# Minibinder variants against a Swt1-like HEPN domain

The target was a bacterial Swt1-like HEPN domain-containing protein.

Target sequence: MPITQSLAGFQASLAQCDSLIANAHRTDAAGANIFPQRDREQITVAAFLNLFIAWEEFIEAAFGDFMMGEATVGGNQPVKFVSPPTRDHSTGMVIHTHRFFDFAHHDNVRKLASLYFQGGYPFEPTLSSITAELQDLKTIRNSCAHMSSSTRRALESLAGRIMAQPQPGIGVYQLLIAVDPRVPGNNTTVYAAYRDKLIAAATSIAQG

Starting binder: SELDRKIEIFGAAIAGAKRDHKIRFITQFLRDLQEELDEDDDMSDAERDLQRRAMAWLREVLRAAQ

Backbone model:
């Protein structure tokens, strides 16, 4: 799959996630939410999980695109240490390090990229610059899958850092829809702030 | 067999690599595979045996490249 198609597919997935969240929060003429809060919560959390999946799929697709010899949009062909003859061979080599490689684990992706490409290019420069944000996303995602005492504490700690004040008992939904005070203009939700980071990162990887 | 498939996959992938690139790749890949053996408590005995045999083959390819 060409890198420009991989990026476009990621952007389309994120646009669908945005649409889901916007539709879930529609109001009537009086300003009242049309959907109950439980529906808004479930749809928003599902959109976040789809965002996370779309990111994983983009990273996997981009890895395969460059392993097959595609240049970045900027015209630079990553220098490969090996040349698998097909995409299936490339995938098979990745699976060999684990039964299932998780393309959302940024440390693992950086190690993988450095194994196959000189300097981990084009993944390493972008991924190394956003490790904190990728860890934040993993913290949120883990709270979606199974809420435990440890995932709850991690989510609360993250939320406190984002909001610059304690957020006891905050859930994933409340965090994602909150206005992110780190983004000027008071207009950007926490969800939108991380979405924008992932779009910029995917664009940077594709550009080279 | 599954081992034969792994050998075909890696063999085809490294066949055209420069000598220095081949050595670098195999050395690091063996390190990563050993780390997985050491750290993944969920691997079955059969999976561990397969990985050890694949690593033994990779060590022979490394020897031949040096």
């Amino acid at each position: 799959m060409p890198i420009t198609q991989s990026l476009a597919g990621f952007q389309a997935s994120l646009a669908q996630c945005d649409s889901l969240i916007a539709n879930a929060h529609r109001t009537d003429a009086a300003g009242a939410n049309i959907f109950p809060q439980r529906d808004r919560e479930q749809i928003t959390v599902a959109a976040f999980l789809n965002l996370f999946i779309a990111w994983e799929e983009f990273i996997e697709a981009a890895f395969g695109d460059f392993m097959m010899g595609e240049a970045t949009v900027g015209g630079n062909q990553p220098v490969k240490f090996v040349s698998p003859p097909t995409r299936d061979h490339s995938t098979g080599m990745v699976i060999h390090t684990h039964r299932f490689f998780d393309f959302a684990h940024h440390d693992n992706v950086r190690k993988l990229a450095s194994l196959y490409f000189q300097g981990g290019y084009p993944f390493e420069p972008t991924l190394s610059s956003i490790t904190a944000e990728l860890q934040d996303l993993k913290t949120i995602r883990n709270s979606c899958a199974h809420m435990s005492s440890s995932t709850r504490r991690a989510l609360e700690s993250l939320a406190g850092r984002i909001m610059a004040q304690p957020q006891p008992g905050i859930g994933v939904y409340q965090l994602l829809i909150a206005v992110d005070p780190r983004v000027p203009g008071n207009n950007t939700t926490v969800y939108a702030a991380y979405r924008d980071k992932l779009i910029a990162a995917a664009t940077s990887i594709a550009q080279g | 067999s599954e081992l034969d498939r792994k050998i075909e996959i890696f063999g085809a992938a490294i066949a055209g690599a420069k000598r220095d690139h081949k050595i670098r790749f195999i050395t690091q890949f063996l390190r990563d595979l050993q780390e997985e053996l050491d750290e993944d408590d969920d691997m079955s005995d059969a999976e561990r045996d397969l990985q050890r045999r694949a690593m033994a083959w990779l060590r022979e390819v490394l020897r031949a490249a040096q």

All structures and binding changes here are computational predictions, not experimental observations.

## The surface around target Met93

As a variant of the starting binder, the first baseline, Phe10→Trp + Phe25→Gln + Leu33→Ala was predicted to bind more weakly. Binder Phe10 had rested against target Met93 and His96, Leu33 against His96, and Phe25 against Val82, Met93, Leu115 and Tyr116. The variant could not be placed reliably. Losing the Phe25 ring was a plausible cause, though no substitution was isolated.

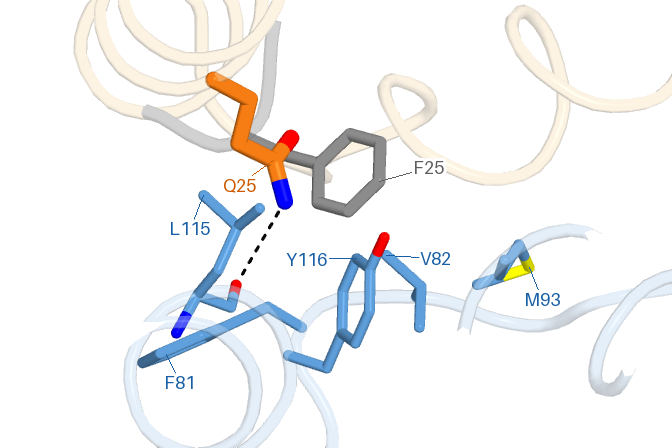
Phe25→Gln beside target Phe81, Val82, Met93, Leu115 and Tyr116, with the old side chain gray, the new one orange and target residues blue. Each close-up shows one of several predicted models, with close polar atoms joined by dashes; the description keeps to bonds found in a majority of the models.

Versus the baseline, His21→Leu + Phe29→Glu was probably a much weaker binder. On the binder's second helix, His21 had contacted target Phe81, while Phe29 had met target His96, Thr97 and Leu115. No dependable pose emerged. Burying a carboxylate beside Leu115 could have been costly, but the change at 21 may also have mattered.

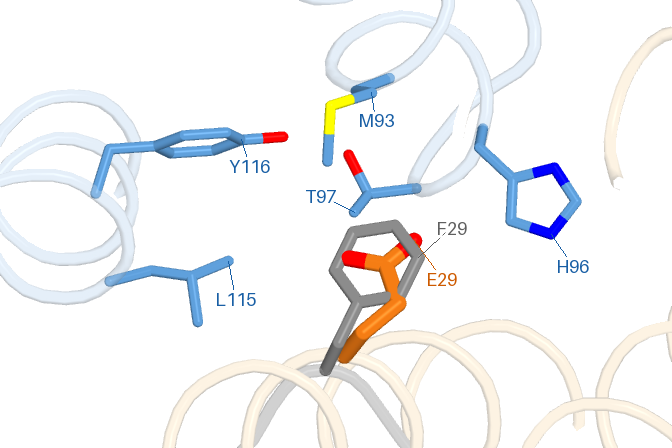
Phe29→Glu, overlaid on the earlier design's pose, near target His96, Thr97 and Leu115.

Once Ala17→Leu was in the sequence, predicted affinity was much lower. Binder Ala17, in the loop after the first helix, had only grazed target Phe81. The variant's position was uncertain, so contacts could not explain the loss; perhaps the loop had no room for leucine.

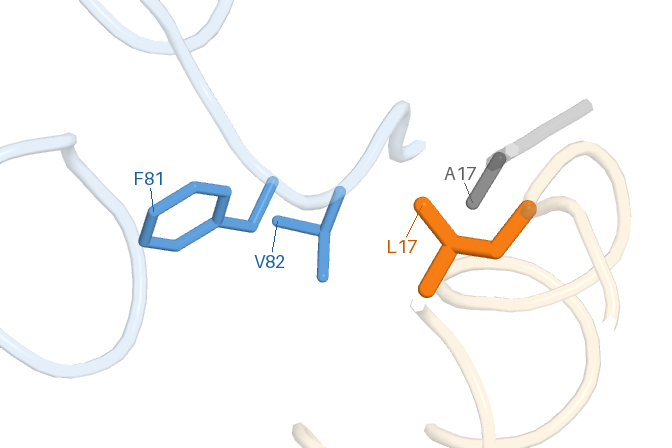
Ala17→Leu beside target Phe81 and Val82.

In the Ile9→Val variant, the binder's modelled hold on the target was much weaker. Ile9, on the binder's first helix, had lain against target His89, Gly92 and Met93, and the variant had no trustworthy pose. Glycine leaves a hollow on a helix surface, which isoleucine may have filled better than the shorter valine.

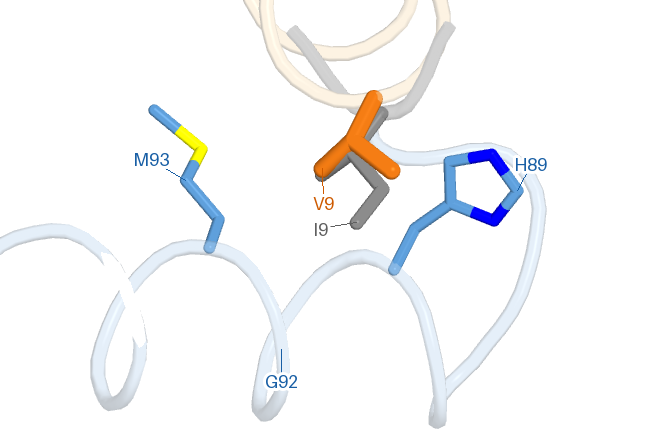
Ile9→Val beside target His89, Gly92 and Met93.

## The helix facing target Leu115

As a variant of the baseline, Phe29→Leu was a much stronger predicted binder, and it became the new baseline. Binder Leu29 kept the contact with target Leu115 but gave up His96 and Thr97, while binder Phe25 gained target Phe81. A smaller side chain that was still hydrophobic may have let the helix settle more comfortably.

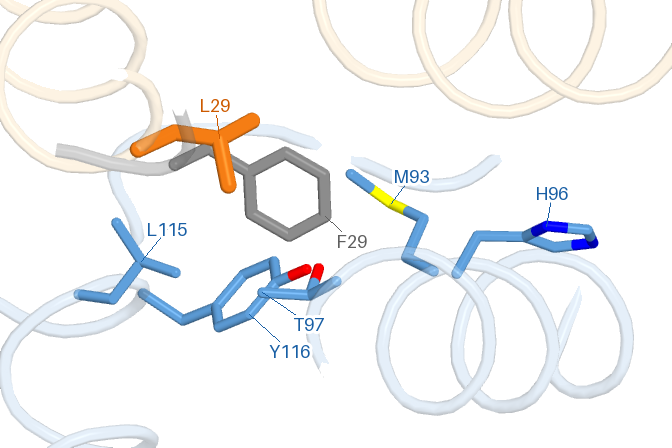
Phe29→Leu near target His96, Thr97 and Leu115.

Versus this baseline, Phe25→Gln + Glu35→Gln was probably a much weaker binder, and its placement was unresolved. Binder Glu35 had merely brushed target Lys111, whereas Phe25 had been surrounded by target Phe81, Val82, Met93, Leu115 and Tyr116. A polar amide in that hydrophobic pocket was the likelier problem, although Gln25 was never tried alone.

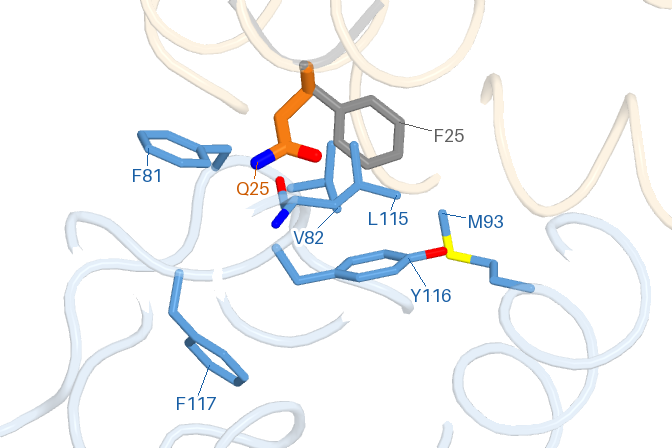
Phe25→Gln, overlaid on the earlier design's pose, among target Phe81, Val82, Met93, Leu115 and Tyr116.

With Ile14→Arg + Asp32→Phe + Leu33→Met in the sequence, computed affinity was much lower. The original binder residues had made only marginal contact with target Val82, Leu115 and Thr97, respectively. Phe32 now leaned on target Lys111 and Leu115, but Arg14 and Met33 found no stable partners, and binder Phe25 lost target Phe81. The added ring may have displaced the helix, though its effect could not be separated from the others.

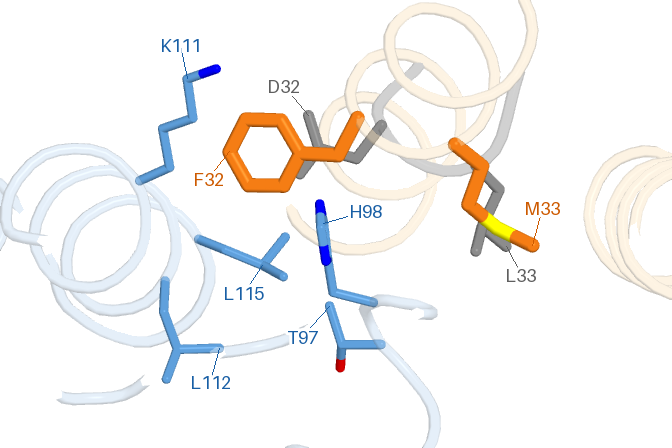
Asp32→Phe + Leu33→Met near target Thr97, Lys111 and Leu115.

## The target's Ser83 loop and His96

In the Ala13→Glu + Asp32→Phe variant, the predicted hold on the target was much weaker. Binder Ala13 had nestled against target Pro84 and Met93, with a backbone-to-backbone hydrogen bond to Ser83. Glu13 contacted target His89 and Met93 but lost that bond, and Phe32 reached target Lys111. Binder Lys6 and Phe10 also lost their packing with target His96, and Ile9 lost Gly92, suggesting that the first helix had shifted.

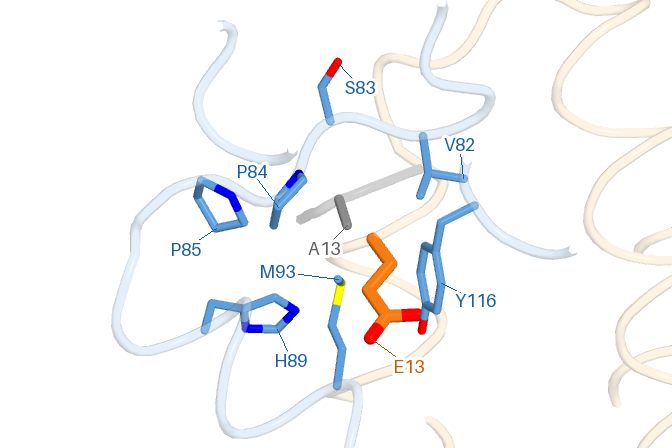
Ala13→Glu near target Ser83, Pro84, His89 and Met93.

As a variant of the baseline, Lys6→Met + Asp32→Glu was predicted to bind more strongly and was carried forward. Binder Lys6 had hydrogen-bonded to target His96; Met6 traded those bonds for nonpolar contact with His96 and Phe100. The longer Glu32 reached target Phe101, as did binder Leu29. A salt bridge to target Arg99 passed from binder Glu47 to Glu2. Covering the two target phenylalanines plausibly helped, but neither substitution could be credited alone.

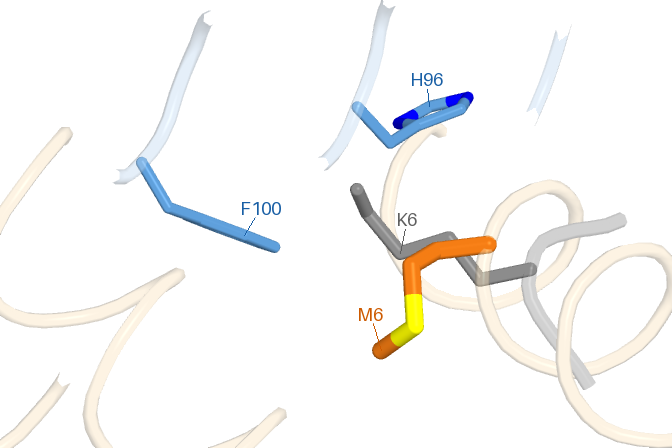
Lys6→Met beside target His96 and Phe100.

Versus the new baseline, Ala13→Met + Glu32→Arg + Ala54→Ser was probably a much weaker binder. Binder Met13 kept the backbone bond to target Ser83 and added Val82, while Arg32 retained target Phe101 and hydrogen-bonded to the Lys111 backbone. However, binder positions 6 and 54 both lost target Phe100, Glu2 lost its packing against target Arg99, and His21 lost a hydrogen bond to the target's Lys80 backbone. These losses may have outweighed the local gains.

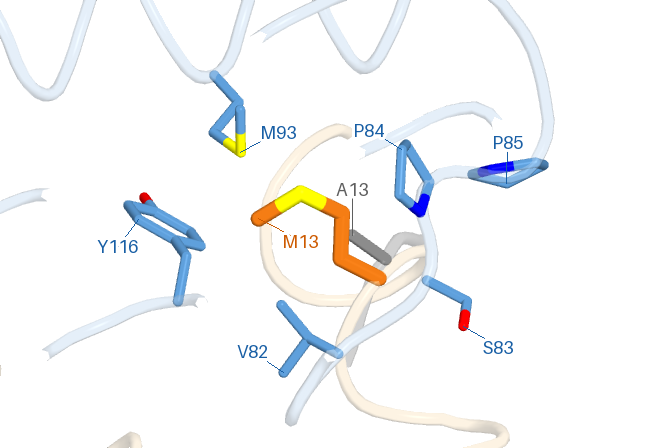
Ala13→Met near target Val82, Ser83, Pro84 and Met93.

## The target's aromatic side chains

Once Phe25→Trp + Leu33→Ile was introduced, predicted affinity was essentially unchanged, and the baseline stayed. Binder Trp25 met the same pocket residues as phenylalanine, suggesting room for a larger aromatic ring. Ile33 kept target Phe100 but lost Phe101.

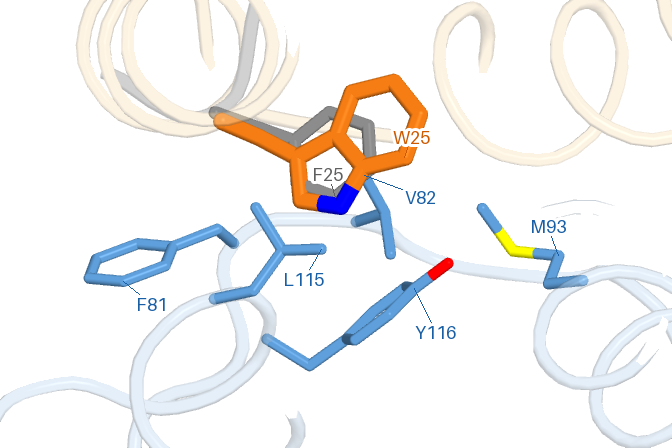
Phe25→Trp among target Phe81, Val82, Met93, Leu115 and Tyr116.

In the Gln51→Trp variant, the computed hold on the target was about the same, so it was not adopted. Both side chains, projecting from the binder's third helix, contacted target Phe100. The indole found no additional partner.

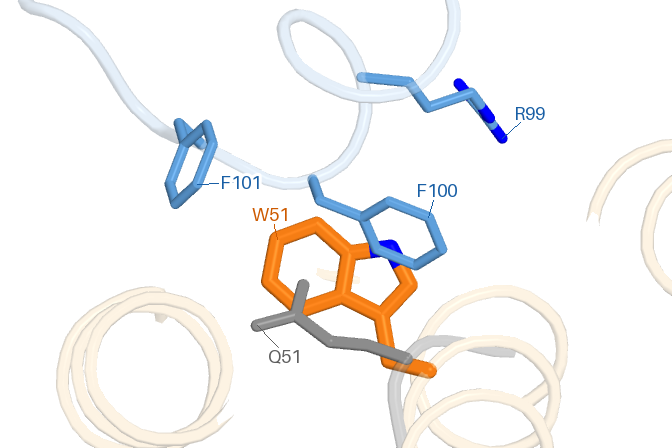
Gln51→Trp near target Arg99, Phe100 and Phe101.

As a variant of the baseline, Ala17→Gly + His21→Asp + Glu32→Asp was a weaker predicted binder. Losing the methyl at binder position 17 removed contact with target Val82 and left only a glancing approach to Ser83. Asp21 kept target Phe81 but lost the Lys80 backbone bond. Asp32 still reached target Phe101, while binder Ala54 lost Phe100. A more flexible, less well seated loop was one possible explanation.

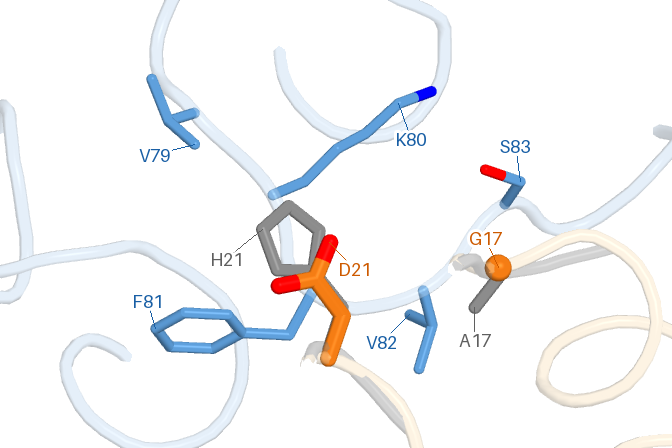
His21→Asp + Ala17→Gly near target Lys80, Phe81, Val82 and Ser83.

Versus the baseline, His21→Gly + Gln51→Trp + Ala54→Phe was probably the stronger binder, and it became the baseline. Binder Gly21 lost the bond to target Lys80 and scarcely reached Phe81, and Phe54 made no lasting target contact. Trp51, however, now spanned target Thr97 and Phe100, and binder Phe10 also gained Thr97. Binder Asp40 and Met43 engaged target Arg99 in place of Glu2, while Met6 lost target Phe100. Since Trp51 alone had been neutral, the gain apparently required at least one of its companions, perhaps through repacking of the binder.

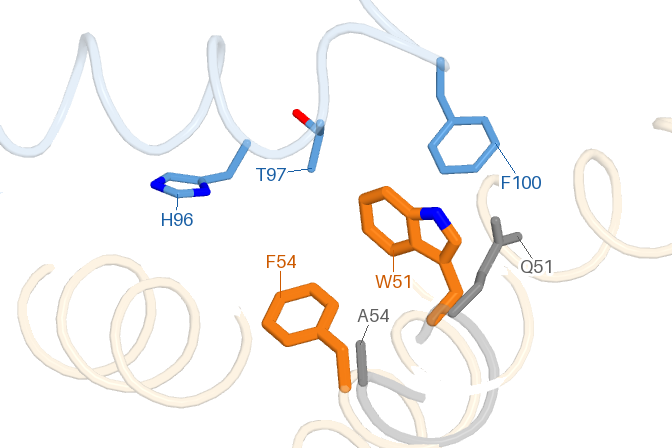
Gln51→Trp + Ala54→Phe near target His96, Thr97 and Phe100.

## The edges at target Pro85 and Arg99

With Arg5→Ser + Ala12→Leu + Asp40→Arg in the sequence, expected affinity was lower. Binder Ser5 gave up most of arginine's contact with target His96, while Leu12 kept target Pro85 and added His89. Arg40 replaced a salt bridge to target Arg99 with a like charge, and binder Met43 and Glu36 lost target Arg99 and Phe100, respectively. Repulsion may have loosened this edge, although binder Glu2 regained its salt bridge to Arg99.

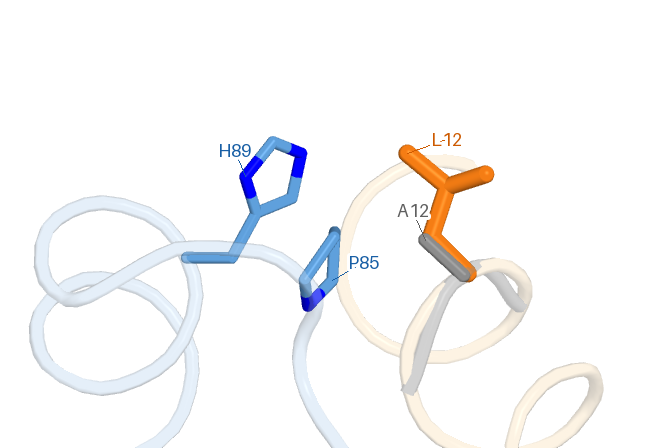
Ala12→Leu beside target Pro85 and His89.

## What the predictions favor

The best design carried Lys6→Met + His21→Gly + Phe29→Leu + Asp32→Glu + Gln51→Trp + Ala54→Phe. It had a confidently modelled interface and was predicted to bind much more strongly than the starting binder.

Final binder: SELDRMIEIFGAAIAGAKRDGKIRFITQLLRELQEELDEDDDMSDAERDLWRRFMAWLREVLRAAQ

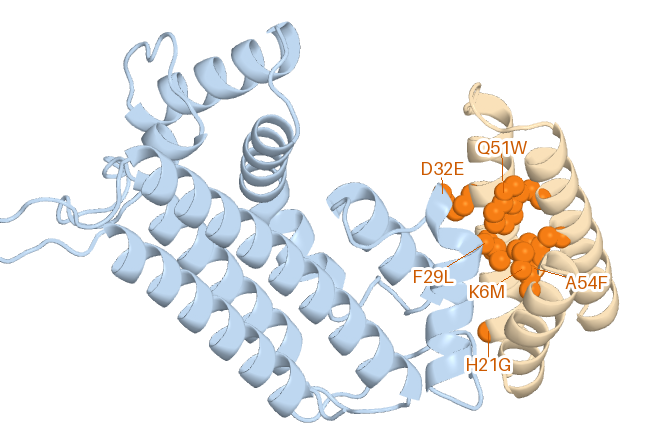
The whole final complex, with the target pale blue, the binder pale orange and side chains that differ from the start as orange spheres.

The predictions favored a hydrophobic core of closely fitting binder side chains: isoleucine at 9 over target Gly92 and Met93, an aromatic ring at 25 in the pocket formed by target Val82, Met93, Leu115 and Tyr116, and leucine at 29 against target Leu115. Alanines at binder positions 13 and 17 suited the close approach to the target's Val82–Pro84 loop and its backbone hydrogen bond.

On less isolated evidence, they also favored binder Met6 and Phe10 along the target's Met93–Thr97 stretch, Glu32, Leu33 and Trp51 around target Phe100 and Phe101, and acidic residues at 40 and 47 facing target Arg99. Trp51 was part of a predicted gain only alongside Gly21 and Phe54.

The clearest changes to avoid were valine at binder position 9 and leucine at 17, each sharply unfavorable alone. Glutamine at 25, glutamate at 29, larger residues at 13, phenylalanine or arginine at 32 and a positive charge at 40 appeared only in combinations predicted to bind more weakly.